The target is an antibiotic biosynthesis monooxygenase from Planctomycetia.

Target sequence: MKINRRTLLASGTALAGLSYLGGGLQAGGAETATVPADAIILTAMVKAKTGQEEAVKKALMSMVEPTRQEPGCLCYNLHQSKSAPTNFMFYEQWASKKALDAHGKTPHMKALGGKLKGKTDKGGGVVFYELLE

Starting minibinder sequence: EEYFEDAEDVLDYILEDRDIENIDDISYEYDEENNSYTFYLDMEDNGYRIKLQYSEDGSTVEFYIYMYFGDDDDGPAIAMGLGTYKVKKQ

Computed backbone of the complex, before any changes:
């Protein structure tokens, strides 16, 4: 491997912001007044290979409850397309960039790759949104 | 407050901060028009795609970290991180 690692100053003193409301909000029903103005809103689509829909569904379902327990997770909902059952979509809201960053370091996120290996198809992706209301 | 020399320094920090090890291959693309780097990290069970988008004045970089699960770079991805760092102007 040609890339040389270098020692860097850690930025680990930045934690979840003080603007978070306590973790009383779970999926659904949230008032807009409790959503920070700089909330991170995104969709993540995963396409299962034909015949792998149930295996992929199970792997993605394993993410839902652990992710909802993370500090700064405002919304984490998994959907399956009715017309194309190979197509799954997470709708996600995060209180801050730091909350999404911490999500990427969780054990359940790190385990997801192995659970999906060989079972997914092209055409998925992540899209970030700005709330317009 | 963190300052980085260039995109490689930012990549090195992200890899260390996330304890990403055992990388089989790293490749990248640079988009001159948008002044952005996309790094593709291949690993045994998954991969990472790390996009670094420089600001117009070149003083900051916004990073996007994705995990992908296919053999192709255009496979499905899950968002794993988003943030901004200060960099030495390029």
């Amino acid at each position: 491997m040609k890339i040389n690692r270098r020692t860097l100053l850690a930025s680990g003193t930045a934690l979840a912001g003080l603007s978070y409301l306590g973790g009383g909000l779970q999926a659904g029903g949230a008032e807009t007044a409790t959503v920070p103005a700089d909330a991170i809103i995104l969709t993540a689509m995963v396409k299962a290979k034909t015949g792998q829909e149930e295996a992929v569904k199970k792997a993605l379902m394993s993410m839902v409850e652990p992710t909802r327990q993370e500090p700064g997770c405002l919304c984490y909902n998994l959907h399956q397309s009715k017309s194309a059952p190979t197509n799954f979509m997470f709708y996600e809201q995060w209180a801050s960039k730091k909350a999404l960053d911490a999500h990427g370091k969780t054990p359940h996120m790190k385990a997801l790759g192995g659970k999906l290996k060989g079972k997914t198809d092209k055409g998925g992706g992540v899209v970030f949104y700005e709330l317009l209301e | 407050e963190e300052y980085f020399e260039d995109a490689e320094d930012v990549l090195d920090y992200i890899l260390e901060d996330r304890d990403i090890e055992n990388i089989d291959d790293i490749s990248y693309e640079y988009d001159e028009e948008n002044n952005s780097y996309t790094f593709y990290l291949d690993m045994e069970d998954n991969g990472y795609r790390i996009k670094l988008q420089y600001s117009e004045d070149g003083s900051t970089v916004e990073f996007y970290i994705y995990m992908y699960f296919g053999d192709d770079d255009d496979g499905p991805a899950i968002a794993m991180g988003l943030g901004t760092y200060k960099v030495k102007k390029q």

Every structure and binding outcome described here was computed, not measured.

Trial 1 made the binder mutation A79→E, which, per the model, probably impaired recognition of the target. In the binder's fifth strand, A79 had rested against target L42 and V126. Glutamate kept both neighbours and reached target L100, but the binder shifted. A carboxylate is costly to bury among hydrophobic side chains, which may explain why the starting design remained the current lead.

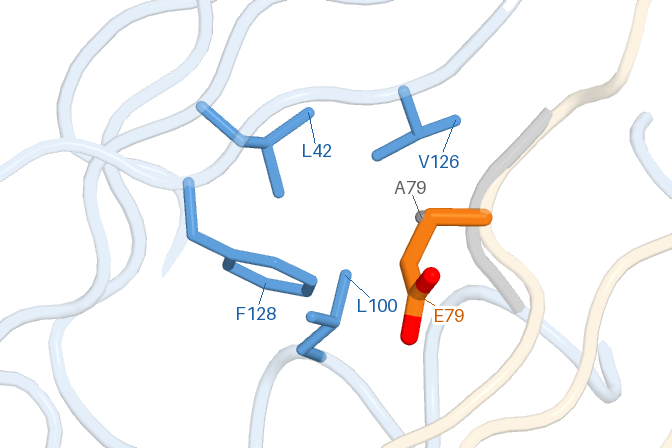
A79→E, with the old side chain in gray, the new one in orange and target L42, L100, V126 and F128 in blue. Throughout, dashed lines are the polar contacts of just the one model drawn; the discussion ignores those that don't recur across predictions.

In trial 2, the D74→W variant was predicted to perform on par with the current lead. The binder's loop aspartate had leaned on target K122, whereas tryptophan found no lasting partner as the binder repositioned. That contact appeared dispensable, and the mutation was not kept.

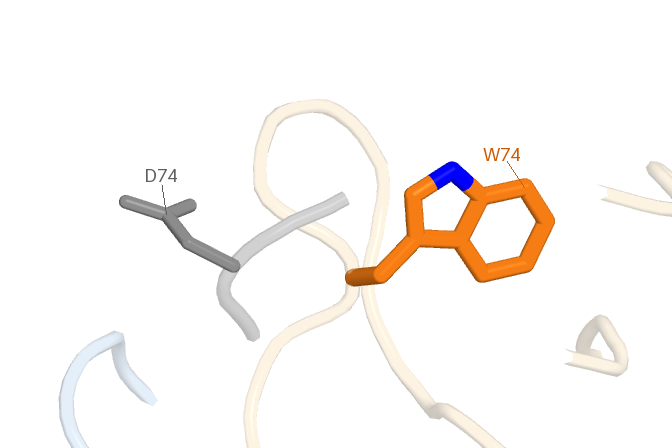
D74→W, with the old binder laid onto the new pose and no target residue close enough to draw.

Trial 3's M80→F variant was expected to bind less tightly than the current lead. In the binder's fifth strand, M80 had touched target G104 and M109 and shared a backbone hydrogen bond with G104. Phenylalanine retained only the packing against G104, and binder A79 lost target L42. The rigid ring probably fitted poorly against this target helix.

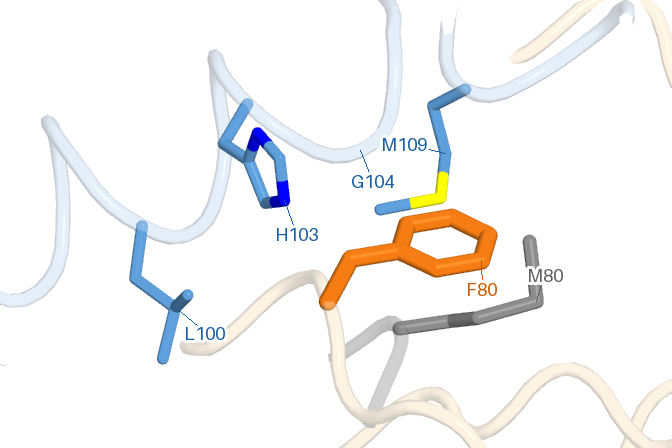
M80→F beside target L100, H103, G104 and M109.

Trial 4 combined F4→E and E44→L, and the computed outcome was strongly negative for binding. Both sat in binder loops: F4 had no stable target contact, while E44 made a hydrogen bond to target K117 through its backbone. The variant could not be placed reliably on the target, so there were no new contacts to interpret, and neither mutation could be blamed alone.

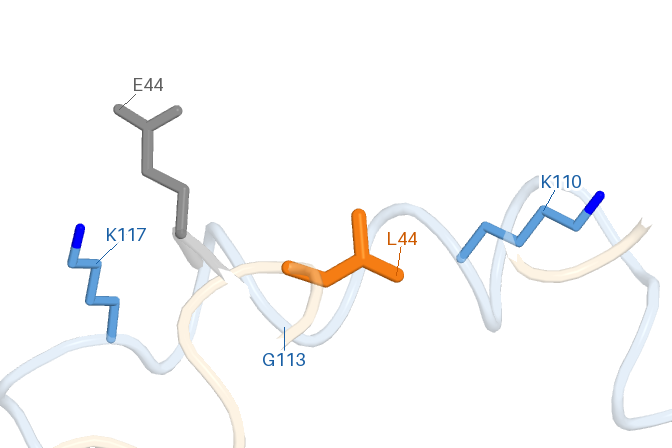
E44→L, with the variant laid onto the earlier pose near target K110, G113 and K117.

Trial 5 tried G75→D, which seemed to help predicted binding. The binder's loop glycine had only grazed target K122 and G124. Aspartate settled against target G124 and hydrogen-bonded to the backbone of G123, plausibly anchoring one loop to the other. The binder also moved: its E8, L15 and I26 gained contacts with target I3, M1 and N4, respectively, while its P76 left target V46 and T120. This variant became the current lead.

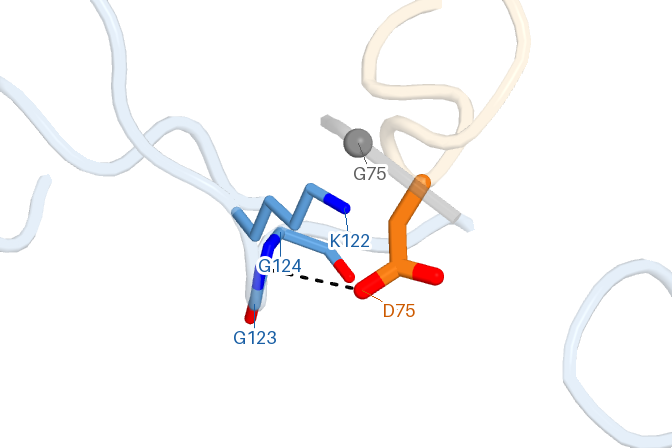
G75→D near target K122, G123 and G124, with the old binder laid onto the new pose.

In trial 6, the model suggested that A77→G weakened recognition. Binder A77, in the fifth strand, had lightly brushed target A44, M45, V46, G125 and V126, and glycine stayed near all but V46. The binder shifted, losing contacts from its E8 to target I3 and from its L15 and I26 to target M1. Those distant losses may have mattered more than the methyl group's own contacts.

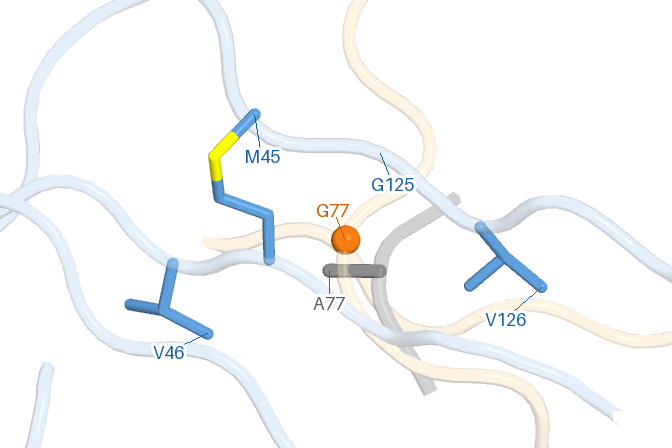
A77→G beside target M45, V46, G125 and V126.

In trial 7, the K51→Y variant performed worse than the current lead in the prediction. K51, in the binder's third strand, had no regular partner on the target. Tyrosine reached target L18, but binder A79 lost target L42. A new contact can evidently come at the expense of an existing one.

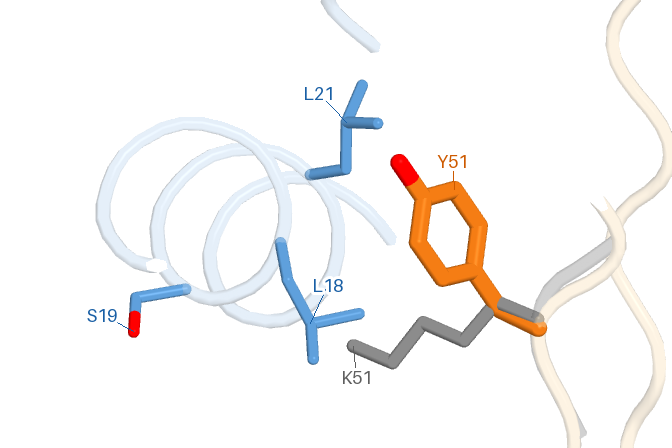
K51→Y with target L18, S19 and L21.

Trial 8's M80→A variant was expected to bind far more tightly than the current lead. Alanine gave up methionine's packing and backbone hydrogen bond, merely skimming target L100, D101, G104 and M109, and binder D45 stopped packing against target K117. These losses did not explain the gain. Together with the phenylalanine result, it suggested that a small side chain let the strand sit more comfortably against the target helix. The current lead now carried G75→D and M80→A.

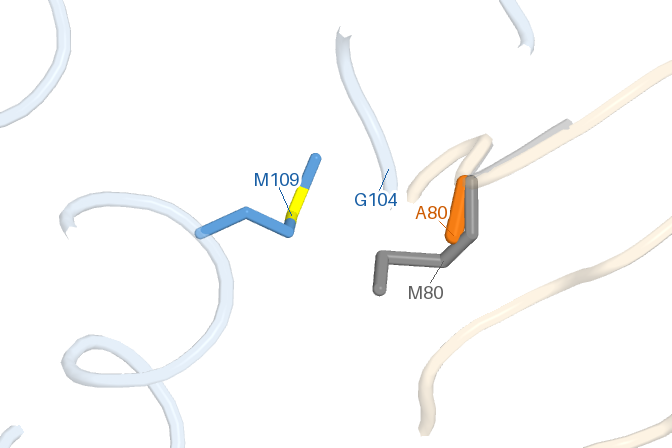
M80→A beside target G104 and M109.

Trial 9 compared E62→Y with the current lead, and the computed effect on binding was negative. In the binder's fourth strand, E62 had formed a salt bridge with target K97. Neutral tyrosine made no lasting contact in its place, and binder Y64 also lost target F128. The charge pair probably helped hold this strand in position.

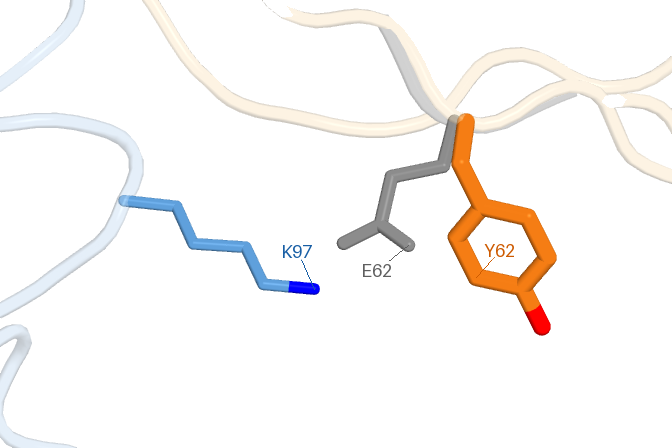
E62→Y with target K97.

Trial 10 returned to K51→Y, which seemed neutral for modelled binding. Where the binder's lysine had no partner, tyrosine now met target A16, and the backbone of binder L82 gained a hydrogen bond to target D101. The added contacts brought no clear benefit, so the current lead was unchanged.

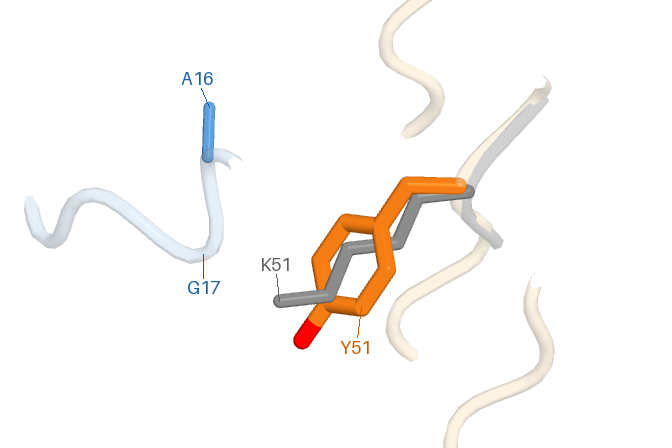
K51→Y near target A16 and G17, with the old binder laid onto the new pose.

Trial 11 made F69→L, which, per the model, probably impaired recognition. From a binder loop, F69 had spanned target L112, G113 and L116. Leucine reached only L116, and the binder moved. Hydrophobicity alone seemed insufficient here, as the broad ring covered more of the target helix.

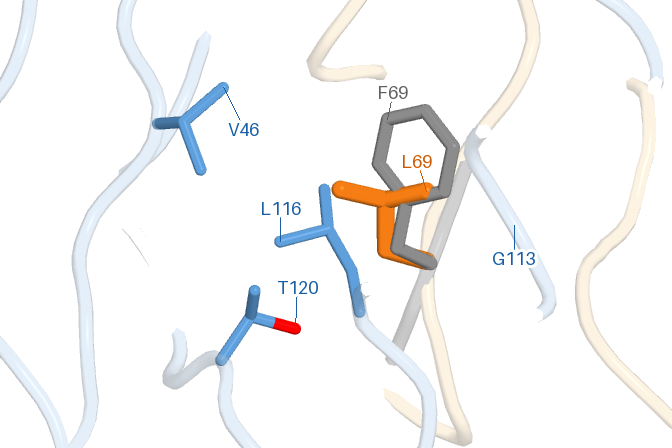
F69→L among target V46, G113, L116 and T120, with the old binder laid onto the new pose.

In trial 12, the D72→Q variant was predicted to do about as well as the current lead. Glutamine removed the salt bridge between this binder loop and target K122 and formed nothing steady instead. Salt bridges exposed to water often contribute little, which may have applied here. The mutation was not carried forward.

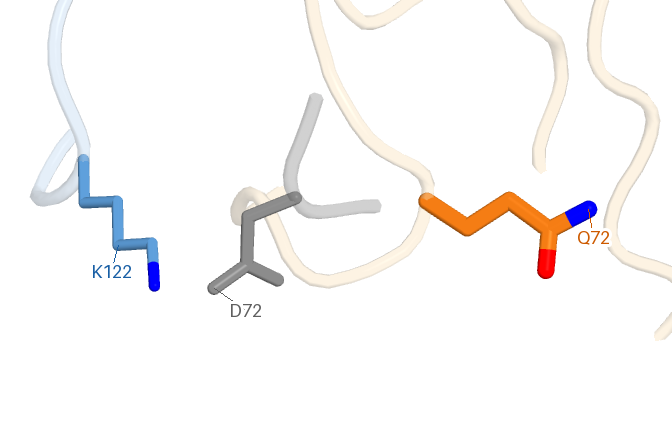
D72→Q with target K122.

Trial 13's A79→R variant was expected to bind much less tightly than the current lead. Binder A79 had nestled against target L42 and V126, but with arginine no trustworthy arrangement of the complex emerged. Since both charges had now fared poorly, this hydrophobic patch probably called for a small, nonpolar partner.

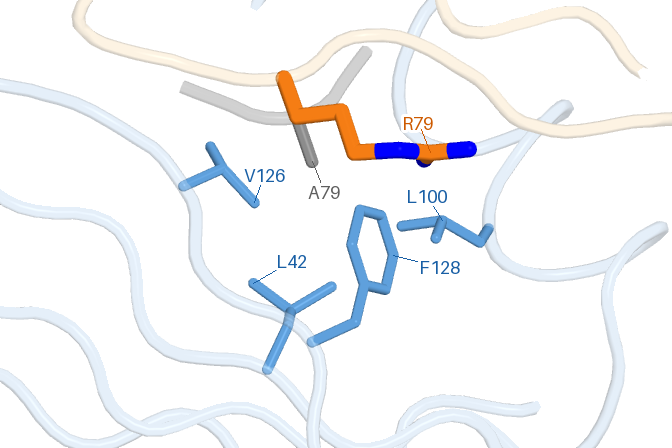
A79→R with target L42, L100, V126 and F128.

Trial 14 tested D75→E, and the computed outcome was flat for binding. In the current lead, binder D75 lay only loosely against target G123 and G124, and the longer glutamate held no persistent contact. There was apparently little to lose at that point, and aspartate stayed.

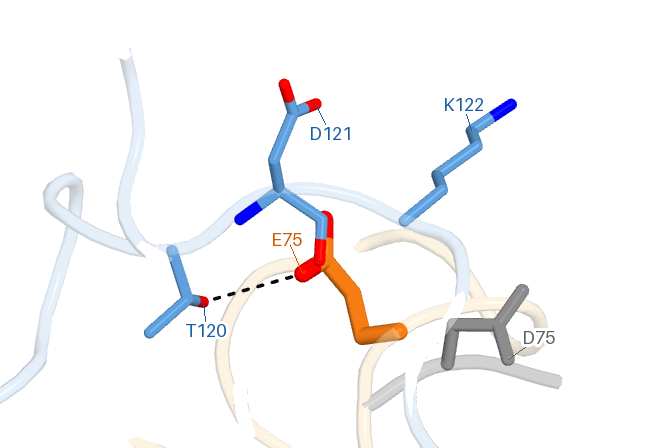
D75→E near target T120, D121 and K122, with the old binder laid onto the new pose.

Trial 15 paired K51→Y with A77→G, which together seemed to help predicted binding. Binder position 51 had no steady target contact before or after, and G77 brushed the same target strands as alanine. The gains lay elsewhere: binder F69 formed a backbone hydrogen bond with target G118, and binder D71 gained packing and a salt bridge with target K49. K51→Y alone had been neutral on this lead, so glycine appeared to contribute, perhaps by letting the preceding loop resettle. Whether it needed the tyrosine was not tested on this lead. Both mutations joined the current lead.

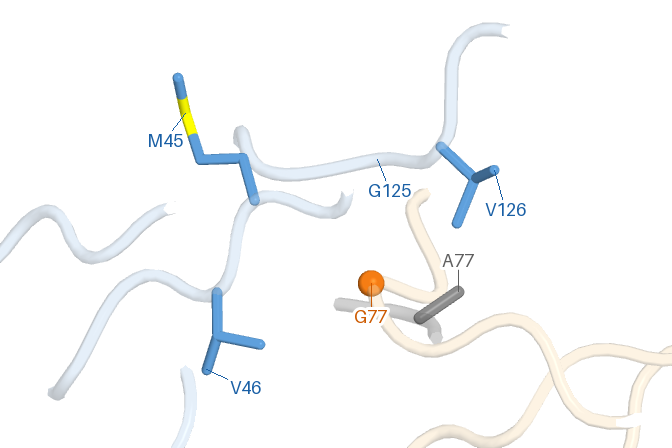
A77→G in the paired variant, with target M45, V46, G125 and V126.

In trial 16, the model suggested that F69→Y severely impaired recognition. Tyrosine still lay against target L112, G113 and L116, but lost target T120 and the backbone bond to G118. Binder D71 parted from target K49 and from the like-charged D121, while binder D72 gained contact with target K122. The added hydroxyl may have been hard to accommodate, disturbing the binder loop, and the mutation was dropped.

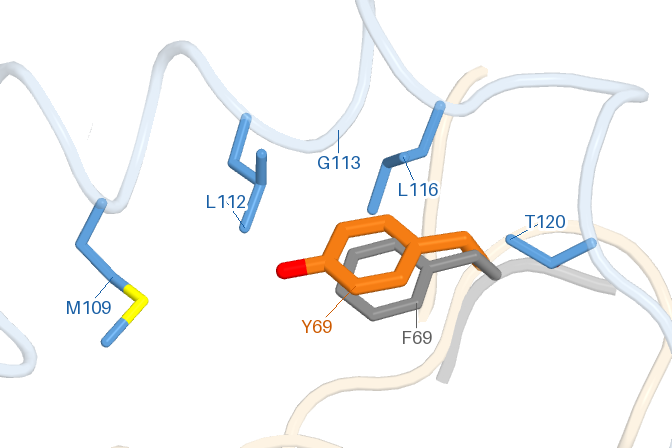
F69→Y among target M109, L112, G113, L116 and T120, with the old binder laid onto the new pose.

The best design came from trial 15 and carried K51→Y, G75→D, A77→G and M80→A. It was predicted to bind far better than the starting design, with a confidently modelled interface.

Final sequence: EEYFEDAEDVLDYILEDRDIENIDDISYEYDEENNSYTFYLDMEDNGYRIYLQYSEDGSTVEFYIYMYFGDDDDDPGIAAGLGTYKVKKQ

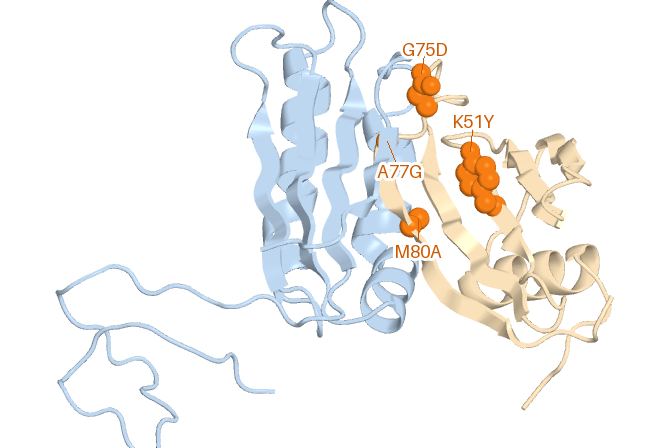
The final complex, with the target in pale blue, the binder in pale orange and side chains that differ from the start as orange spheres.

The predictions favored a binder that covered the target's hydrophobic surface with closely fitting side chains. At binder position 69, phenylalanine suited target L112, G113 and L116 better than leucine or tyrosine. Alanine was preferred at binder position 79, against target L42 and V126, and at position 80, beside target G104. Binder Y64, Y66, M67, I78 and L82 supplied further packing, although none was varied.

Among the polar contacts, the predictions favored glutamate at binder position 62, facing target K97, and an acidic residue at position 75, near target G123 and G124. Binder D17, R18, D45 and D71 formed untested salt bridges with target K105, D101, K117 and K49, respectively, while binder positions 72 and 74 tolerated the replacements tried.

The changes to avoid were long, charged side chains at binder position 79, bulk at 80, loss of the charge at 62 and the combination of F4→E with E44→L. Binder Y51 and G77 were favored as a pair, although each had hurt predicted binding alone on an earlier lead, so a rejected mutation can deserve another trial once its surroundings have changed.